Side chains at the interface of a minibinder and a polyketide cyclase/dehydrase

An arginine sits in a loop between two strands of a polyketide cyclase/dehydrase from Burkholderiales. Together with those strands and a nearby, largely hydrophobic helix, it forms the site for the 66-residue minibinder examined here. All structures and binding outcomes below were computed, and none was measured.

The target sequence: MPVIRKSALVPYSAQAMFDLVERVEDYPGFLPWCGGTQLLSRTDEGMSAAITIDFRGIRQTFSTENVHQRPTSIRLRLKDGPFSRLQGGWTFKPLAEDACRIDLELDYEVGSGLIARVLNPVFGHIANTLVDAFVKEAERRYGPGFGAS

The starting binder: DRLLSEENSDELFRLVELLGEKVPEEKVVEIVDRFFDKHFGEGVTREEGEEFFNEFRRLAKEELAR

Folding the sequences together gives this model.
């Protein structure tokens, strides 16, 4: 069962990184695998969104329910899609006013064996590149931090 | 970049579903794995991606016609 754990130290506040990850509407602009998003609901305590994958032309849509604790965590779980299980989320641990550690943990299983054959390579790629993609977008949006790249 | 048109992506999932209903699972896995090993290969061009999908479609239709 795949459990993906990725971390990064970034020269941006936990609030800045939380805000970046929360804005799913922006995902198609900087996640190469993302073909679109649809915000289904947003409240102070969380959100629900549908996300369309389009990786090398392999297209699938799934949706999640997210629970937020601002600015330290976003927890997600499957609402609808080709997974039998999807859960996990992000944590943003403040290290300083202008630095944090971000952690992604995803625990997922794709449904029937045939669908898994089609989708596992795609989701593996997404999960393994997701943190780096957000770090790169943070650099573009917020500028280089102290001593970062 | 994108190696499958939207139409071909839809057809891919439709054929996988049909194969799963009518063809022994180990044979379906063989056909699907052959396609994805090529499709996710390094440096695949759009033309090559179309060729790989056309091969998949041909193999799938042969099995469904048995």
């Amino acid at each position: 069962m795949p459990v993906i754990r990725k971390s990064a130290l970034v020269p941006y506040s936990a609030q800045a990184m939380f805000d970046l990850v929360e804005r799913v509407e922006d995902y198609p602009g900087f996640l190469p695998w993302c073909g679109g998003t649809q915000l289904l609901s947003r409240t102070d305590e969380g959100m629900s969104a549908a996300i369309t994958i389009d990786f090398r032309g392999i297209r699938q849509t799934f949706s999640t329910e997210n629970v937020h604790q601002r600015p330290t965590s976003i927890r997600l779980r499957l609402k609808d899609g080709p997974f039998s299980r999807l859960q996990g989320g992000w944590t943003f641990k403040p290290l300083a006013e202008d630095a944090c550690r971000i952690d992604l943990e995803l625990d997922y299983e794709v449904g029937s064996g045939l669908i898994a054959r089609v989708l596992n390579p795609v989701f593996g790629h997404i999960a393994n590149t997701l943190v780096d993609a957000f770090v790169k977008e943070a650099e573009r949006r917020y500028g280089p931090g102290f001593g970062a790249s | 970049d994108r190696l499958l048109s939207e139409e071909n992506s839809d057809e891919l999932f439709r054929l996988v579903e049909l194969l799963g209903e009518k063809v022994p699972e180990e044979k379906v896995v063989e056909i699907v794995d052959r396609f994805f090993d090529k499709h996710f290969g390094e440096g695949v061009t759009r033309e090559e991606g179309e060729e790989f999908f056309n091969e998949f479609r041909r193999l799938a239709k042969e099995e469904l016609a048995r």

That arginine is the target's R56. In the starting model, the binder's L3, H39, F40 and G41 gathered around it, while binder S9 hydrogen-bonded to the target backbone just beyond. The binder's two helices also met the target helix, with F13 and V16 against V118, and D33 in a salt bridge with R117. Each trial applied one or more substitutions to the working design, meaning the best-ranked binder up to that point.

Trial 1 put G20D in the binder, and the result was predicted to bind better than the start. Glycine, in the first helix, had only grazed the target's L114. Aspartate rested against G113 and L114 and hydrogen-bonded to the L114 backbone. Backbone NH groups at the beginning of a helix often lack partners, so a short carboxylate plausibly suited this spot. Binder S9, V32 and F40 also gained contacts, and G20D entered the working design.

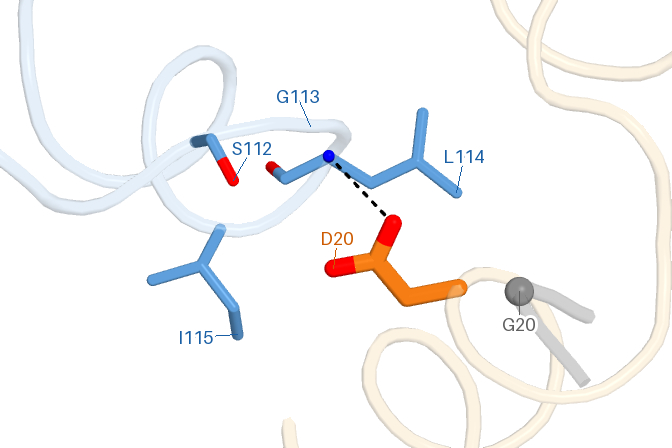
G20D beside target G113 and L114, with the old side chain in gray, the new one in orange and target residues in blue. Throughout, dashed lines are the polar contacts of just the one model drawn; a bond that most other predictions lack is treated as absent in the text.

Trial 2 combined R2K, L3F, E6D and F13W, yielding a binder predicted to grip less firmly than the working design. Beforehand, binder R2 had paired with target D54, L3 had leaned on R56 and E6 on R59, and F13 had nestled among I58, Q60, V118 and L119. The variant could not be placed reliably. Tryptophan may have been too bulky for the space between strand and helix, but any of the substitutions could have contributed.

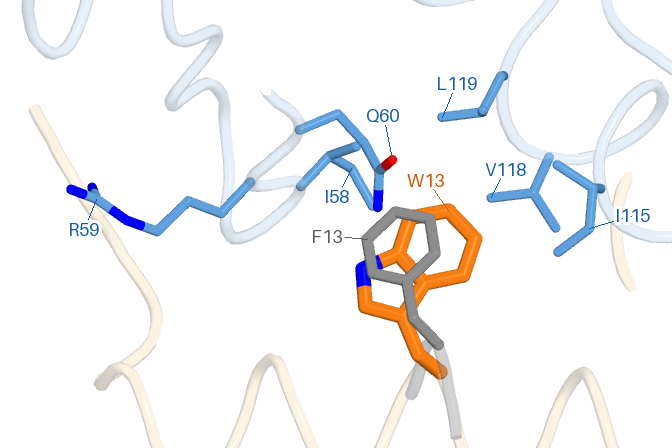
F13W among target I58, Q60, V118 and L119.

When trial 3 introduced E17R, the prediction was looser binding. The glutamate, on the binder's first helix, had only brushed target I115, and no dependable arrangement emerged for the arginine. Reversing a charge may have been unwelcome near a site rich in arginines, though the contacts did not explain the loss.

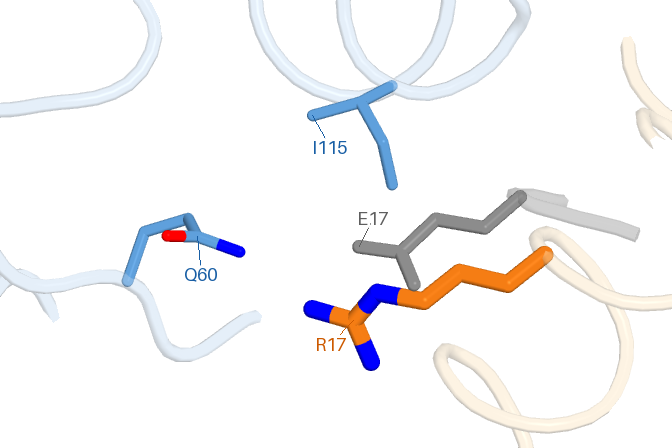
E17R near target Q60 and I115.

Trial 4 made L12Y, V16M, D20E and E25W, giving a far poorer binder by prediction. Binder V16 had fitted against target L114, I115 and V118, and D20 had held the L114 backbone. Binder L12 had lain at the fringe of target I58, and E25 at the fringe of G113, L114 and R117. Every replacement was larger, so crowding was a reasonable suspect, but with no trustworthy complex the blame could not be assigned.

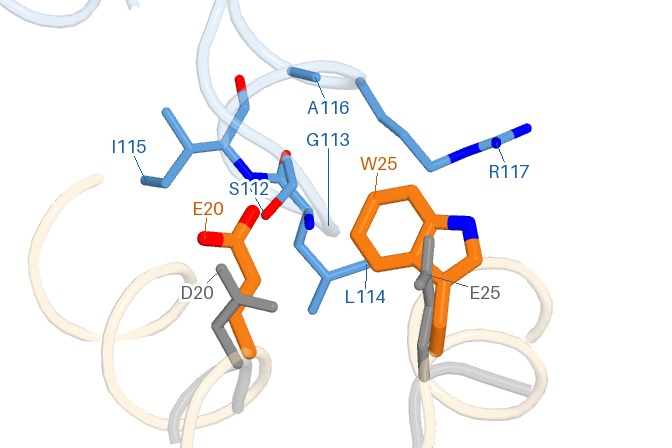
E25W and D20E near target G113, L114 and R117, with the variant overlaid on the earlier design's pose.

In trial 5, S9Q yielded a binder expected to hold the target far less firmly. The serine, in the first helix, had hydrogen-bonded to the backbone of target G57 and R59. Glutamine can form hydrogen bonds too, but it is considerably longer and probably could not fit where the chains approached so closely. The variant's position on the target was left uncertain.

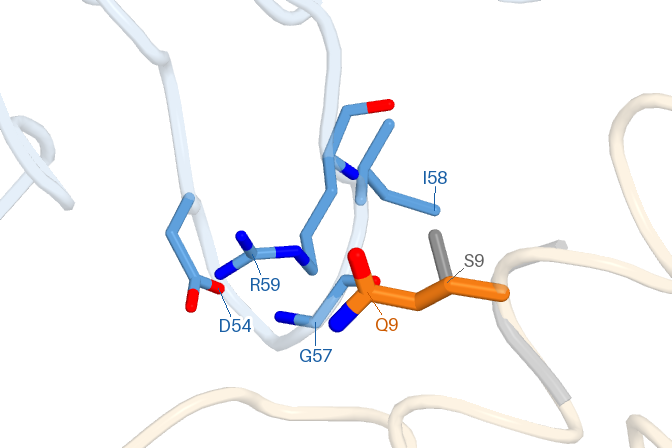
S9Q beside target G57 and R59, with the variant overlaid on the earlier design's pose.

With L3D in trial 6, modelled binding became much looser. In the binder's opening loop, L3 had lain against target R56, and the two backbones had shared a hydrogen bond. An aspartate might seem a natural partner for arginine, yet no convincing complex formed. Arginine also has a hydrocarbon stem, and leucine may have been useful for covering it.

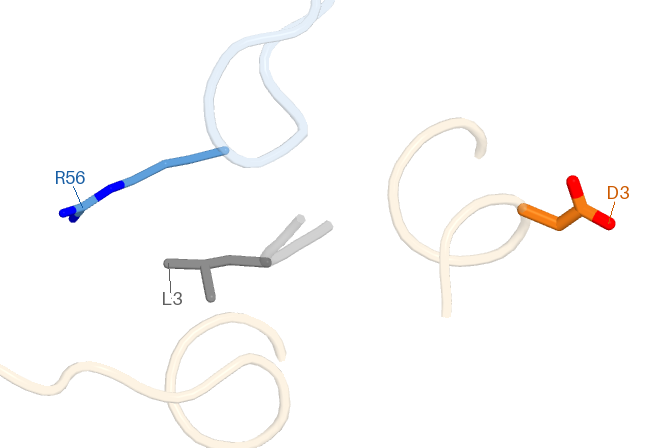
L3D next to target R56, with the variant overlaid on the earlier design's pose.

Trial 7 placed L4Q in the same loop, and this was predicted to be a much weaker binder than the working design. Leucine had covered target G57, where the absence of a side chain leaves the backbone open to close packing. Polar glutamine was presumably a poor cover for that surface, although its own contacts could not be established.

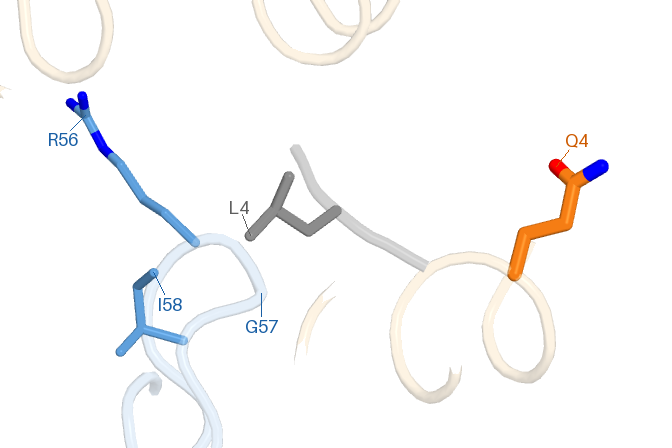
L4Q near target R56, G57 and I58, with the variant overlaid on the earlier design's pose.

Trial 8, D1W, produced a far weaker computed grip. The binder's first residue had made only glancing contact with target R56, and the variant had no well-defined placement. Losing a negative charge near the arginine might have mattered, but so faint a contact did not account for so large a drop.

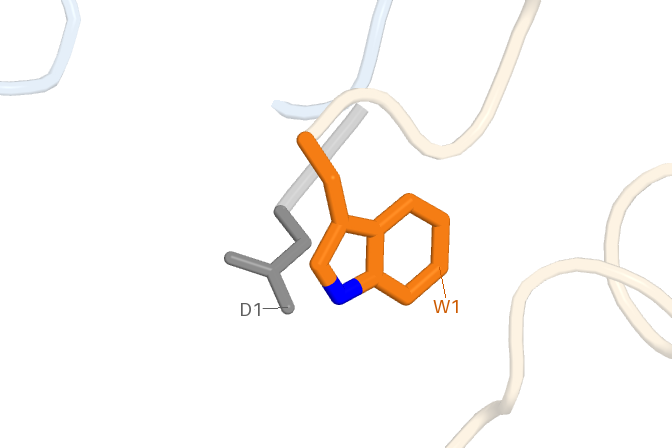
D1W in the binder, with the variant overlaid on the earlier design's pose and no target residue near enough to draw.

Trial 9 introduced D1E, L4F, V28G and G41S, and predicted binding tightened. Binder E1 kept the negative charge and skimmed target R56 and G57. The F4 ring reached I58 as well as G57. In the second helix, G28 gave up most of valine's contact with target L114, while S41, in the following loop, preserved the backbone hydrogen bond to R56. Some contacts disappeared, including binder L3's backbone bond to R56. No single substitution could be credited, and all four joined the working design.

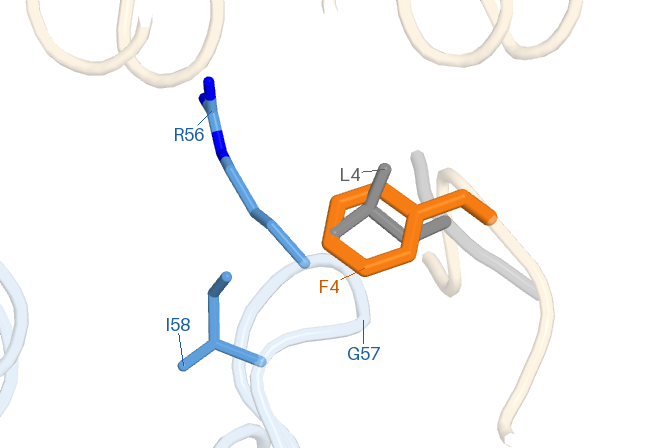
L4F beside target R56, G57 and I58.

Trial 10 put V16E in the binder's first helix, making it a far poorer predicted binder. Valine had sat against the target's L114, I115 and V118, all hydrophobic. Burying a carboxylate there would mean stripping away its water with little in return, which probably explains why the variant found no reliable fit.

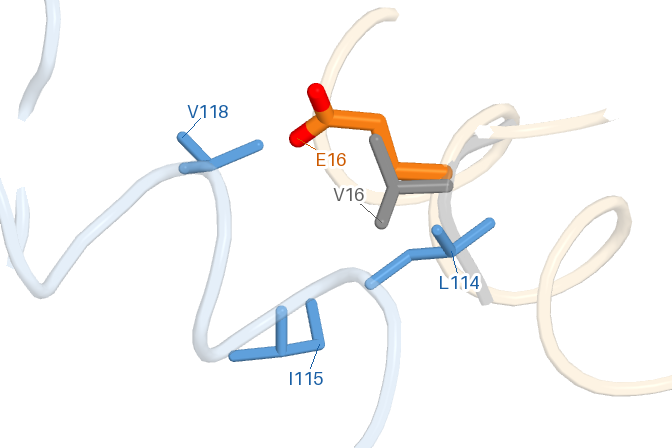
V16E facing target L114, I115 and V118, with the variant overlaid on the earlier design's pose.

In trial 11, F4L yielded a binder modelled to grip about as firmly as the working design. Leucine kept target G57 but lost I58. Meanwhile binder L3 recovered its backbone bond to R56, and binder E6 lost a salt bridge to R59. Either hydrophobic residue seemed to serve, suggesting that phenylalanine alone had not driven the gain in trial 9. The working design kept F4.

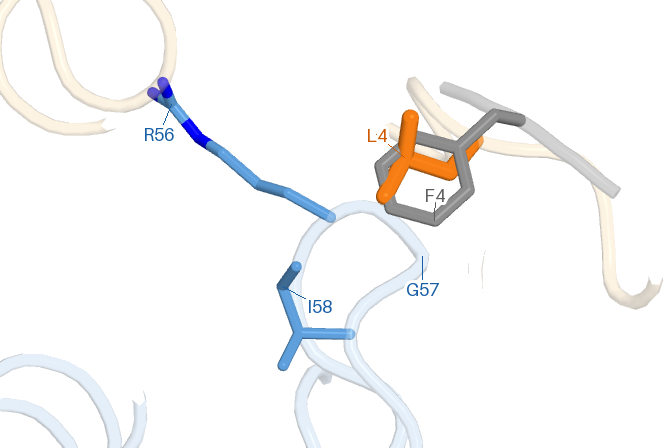
F4L beside target R56, G57 and I58.

When trial 12 introduced F35N, computed binding loosened. Neither residue made a lasting target contact from this position in the second helix, but binder F40 stopped resting on target R56. The effect may have been indirect: phenylalanine could have supported the binder's own fold, and asparagine is a comparatively poor helix former.

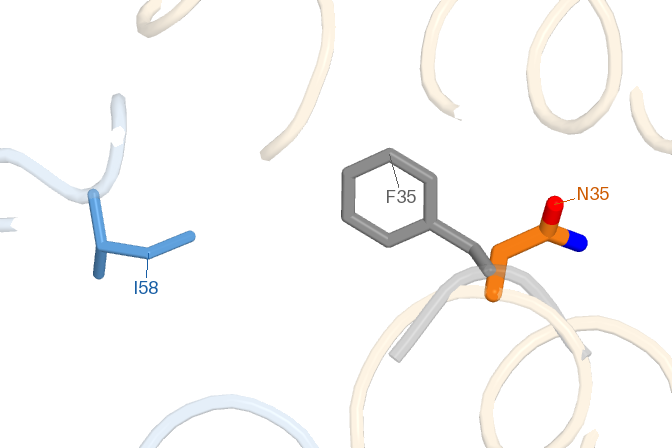
F35N with target I58.

Trial 13 brought together R2K, L3D, E6Q and V29D, for a binder predicted to be poorer than the working design. Binder D29 gained a salt bridge to target R117, and Q6 hydrogen-bonded to R59 in place of the old salt bridge. The binder's opening loop, however, let go: K2 lost target D54, D3 lost R56, and F4 left G57 and I58. That release plausibly outweighed the new charge pair, in keeping with the result for L3D alone.

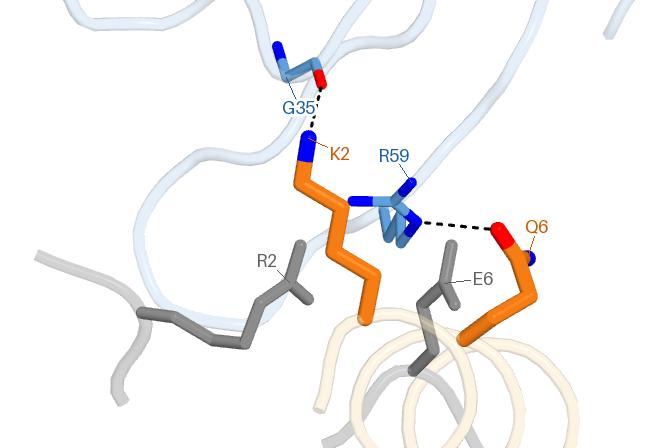
R2K and E6Q with target G35 and R59, the old binder overlaid on the new pose.

Trial 14, D20G, left the expected grip about as firm as before. Glycine lost the packing on target G113 and the hydrogen bond to the L114 backbone, retaining just a light touch on L114. Aspartate had helped in trial 1, so its value apparently depended on the rest of the binder, for reasons the contacts did not reveal. D20 stayed in the working design.

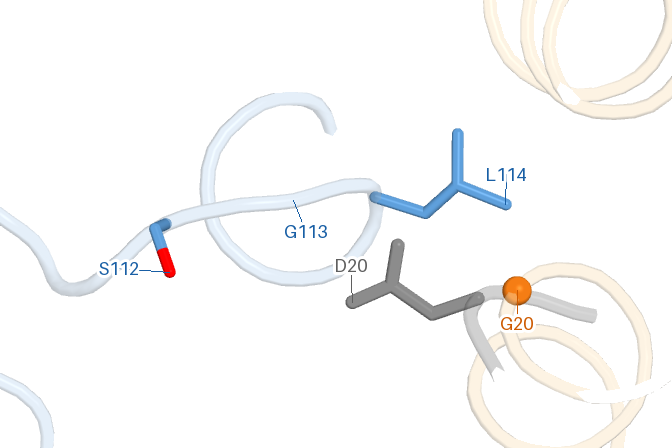
D20G near target S112, G113 and L114.

With E6R in trial 15, predicted binding held steady. Glutamate, early in the binder's first helix, had formed a salt bridge with target R59. Arginine still lay against R59 but brought a like charge close to it. Perhaps water screened the charges enough that their sign mattered little. The working design retained E6.

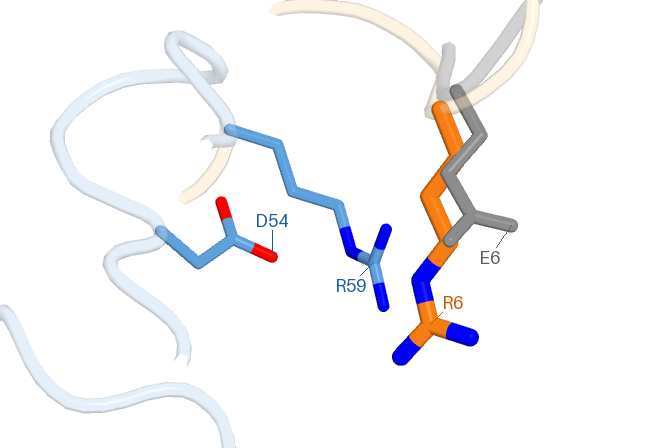
E6R near target D54 and R59.

Trial 16 made F36L in the binder's second helix, and the prediction was a far better binder. Although F36 had touched target I58 and V118 in the starting model, it had no consistent target contact in the working design. Leucine settled against R117 and V118. The smaller, branched side chain probably fitted the target helix more comfortably than the rigid ring, and this substitution was carried forward.

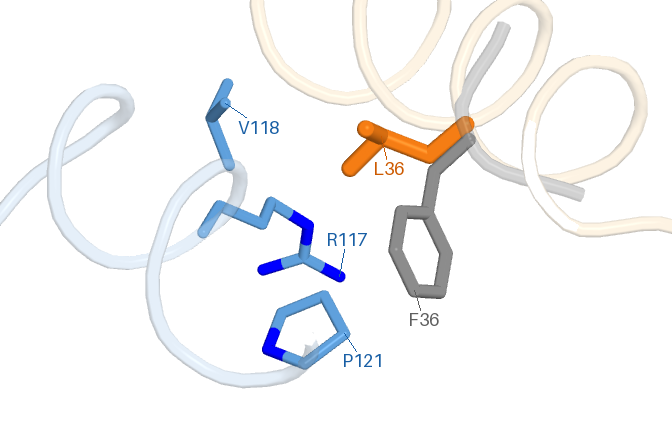
F36L beside target R117, V118 and P121.

Trial 17 combined E6M, L19R, D33S and S41N, yielding a far weaker modelled grip. Binder E6 and D33 had formed salt bridges with target R59 and R117, respectively. Binder L19 had lightly met target L114, and the S41 backbone had bonded to R56. The variant could not be positioned with any certainty. Since position 6 had tolerated a charge reversal, losing D33 or placing arginine near L114 seemed likelier causes, but neither was tested alone.

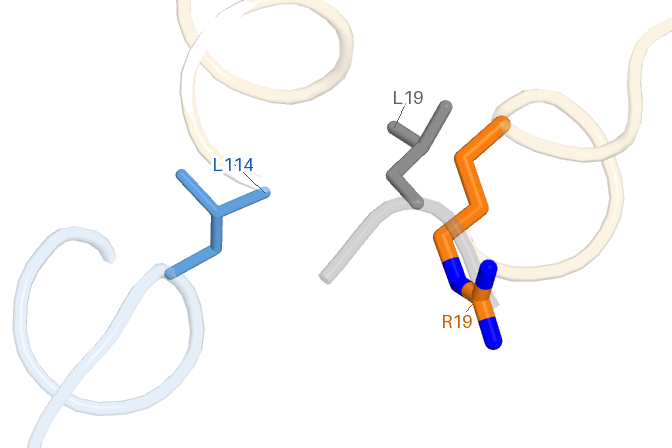
L19R near target L114, with the variant overlaid on the earlier design's pose.

The best design overall was the one from trial 16, carrying D1E, L4F, G20D, V28G, F36L and G41S. It was predicted to bind far better than the start, and its interface was modelled with confidence.

Its sequence: ERLFSEENSDELFRLVELLDEKVPEEKGVEIVDRFLDKHFSEGVTREEGEEFFNEFRRLAKEELAR

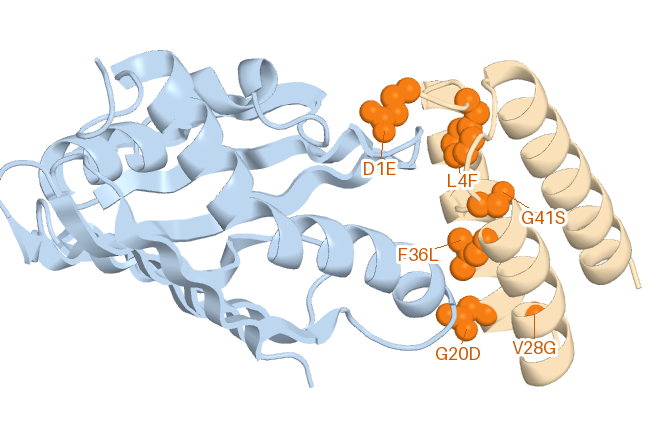
The whole final complex, with the target in pale blue, the binder in pale orange and side chains that differ from the start as orange spheres.

Against this target, the predictions favored a hydrophobic center of well-matched sizes. Binder F13 bridged the target's strand and helix, V16 met L114, I115 and V118, and leucine at 36 did much better than phenylalanine. Around that center, binder V29 and D33 engaged target R117, the latter through a salt bridge. Binder D20 bonded to the L114 backbone, helping in one setting and proving dispensable in another.

Around the target's R56 loop, the predictions favored leucine at binder position 3, leucine or phenylalanine at 4, and a small hydrogen-bonding serine at 9. Binder R2 paired with target D54, and H39, F40 and S41 surrounded R56, though none of these was varied alone. The models argued against a negative charge at 3 or 16, glutamine at 4 or 9, and casual changes to apparent bystanders, since D1W, E17R and F35N each lowered predicted binding. The salt bridge from position 6 could be spared, so close packing and backbone contacts looked like better guides than charge pairing alone.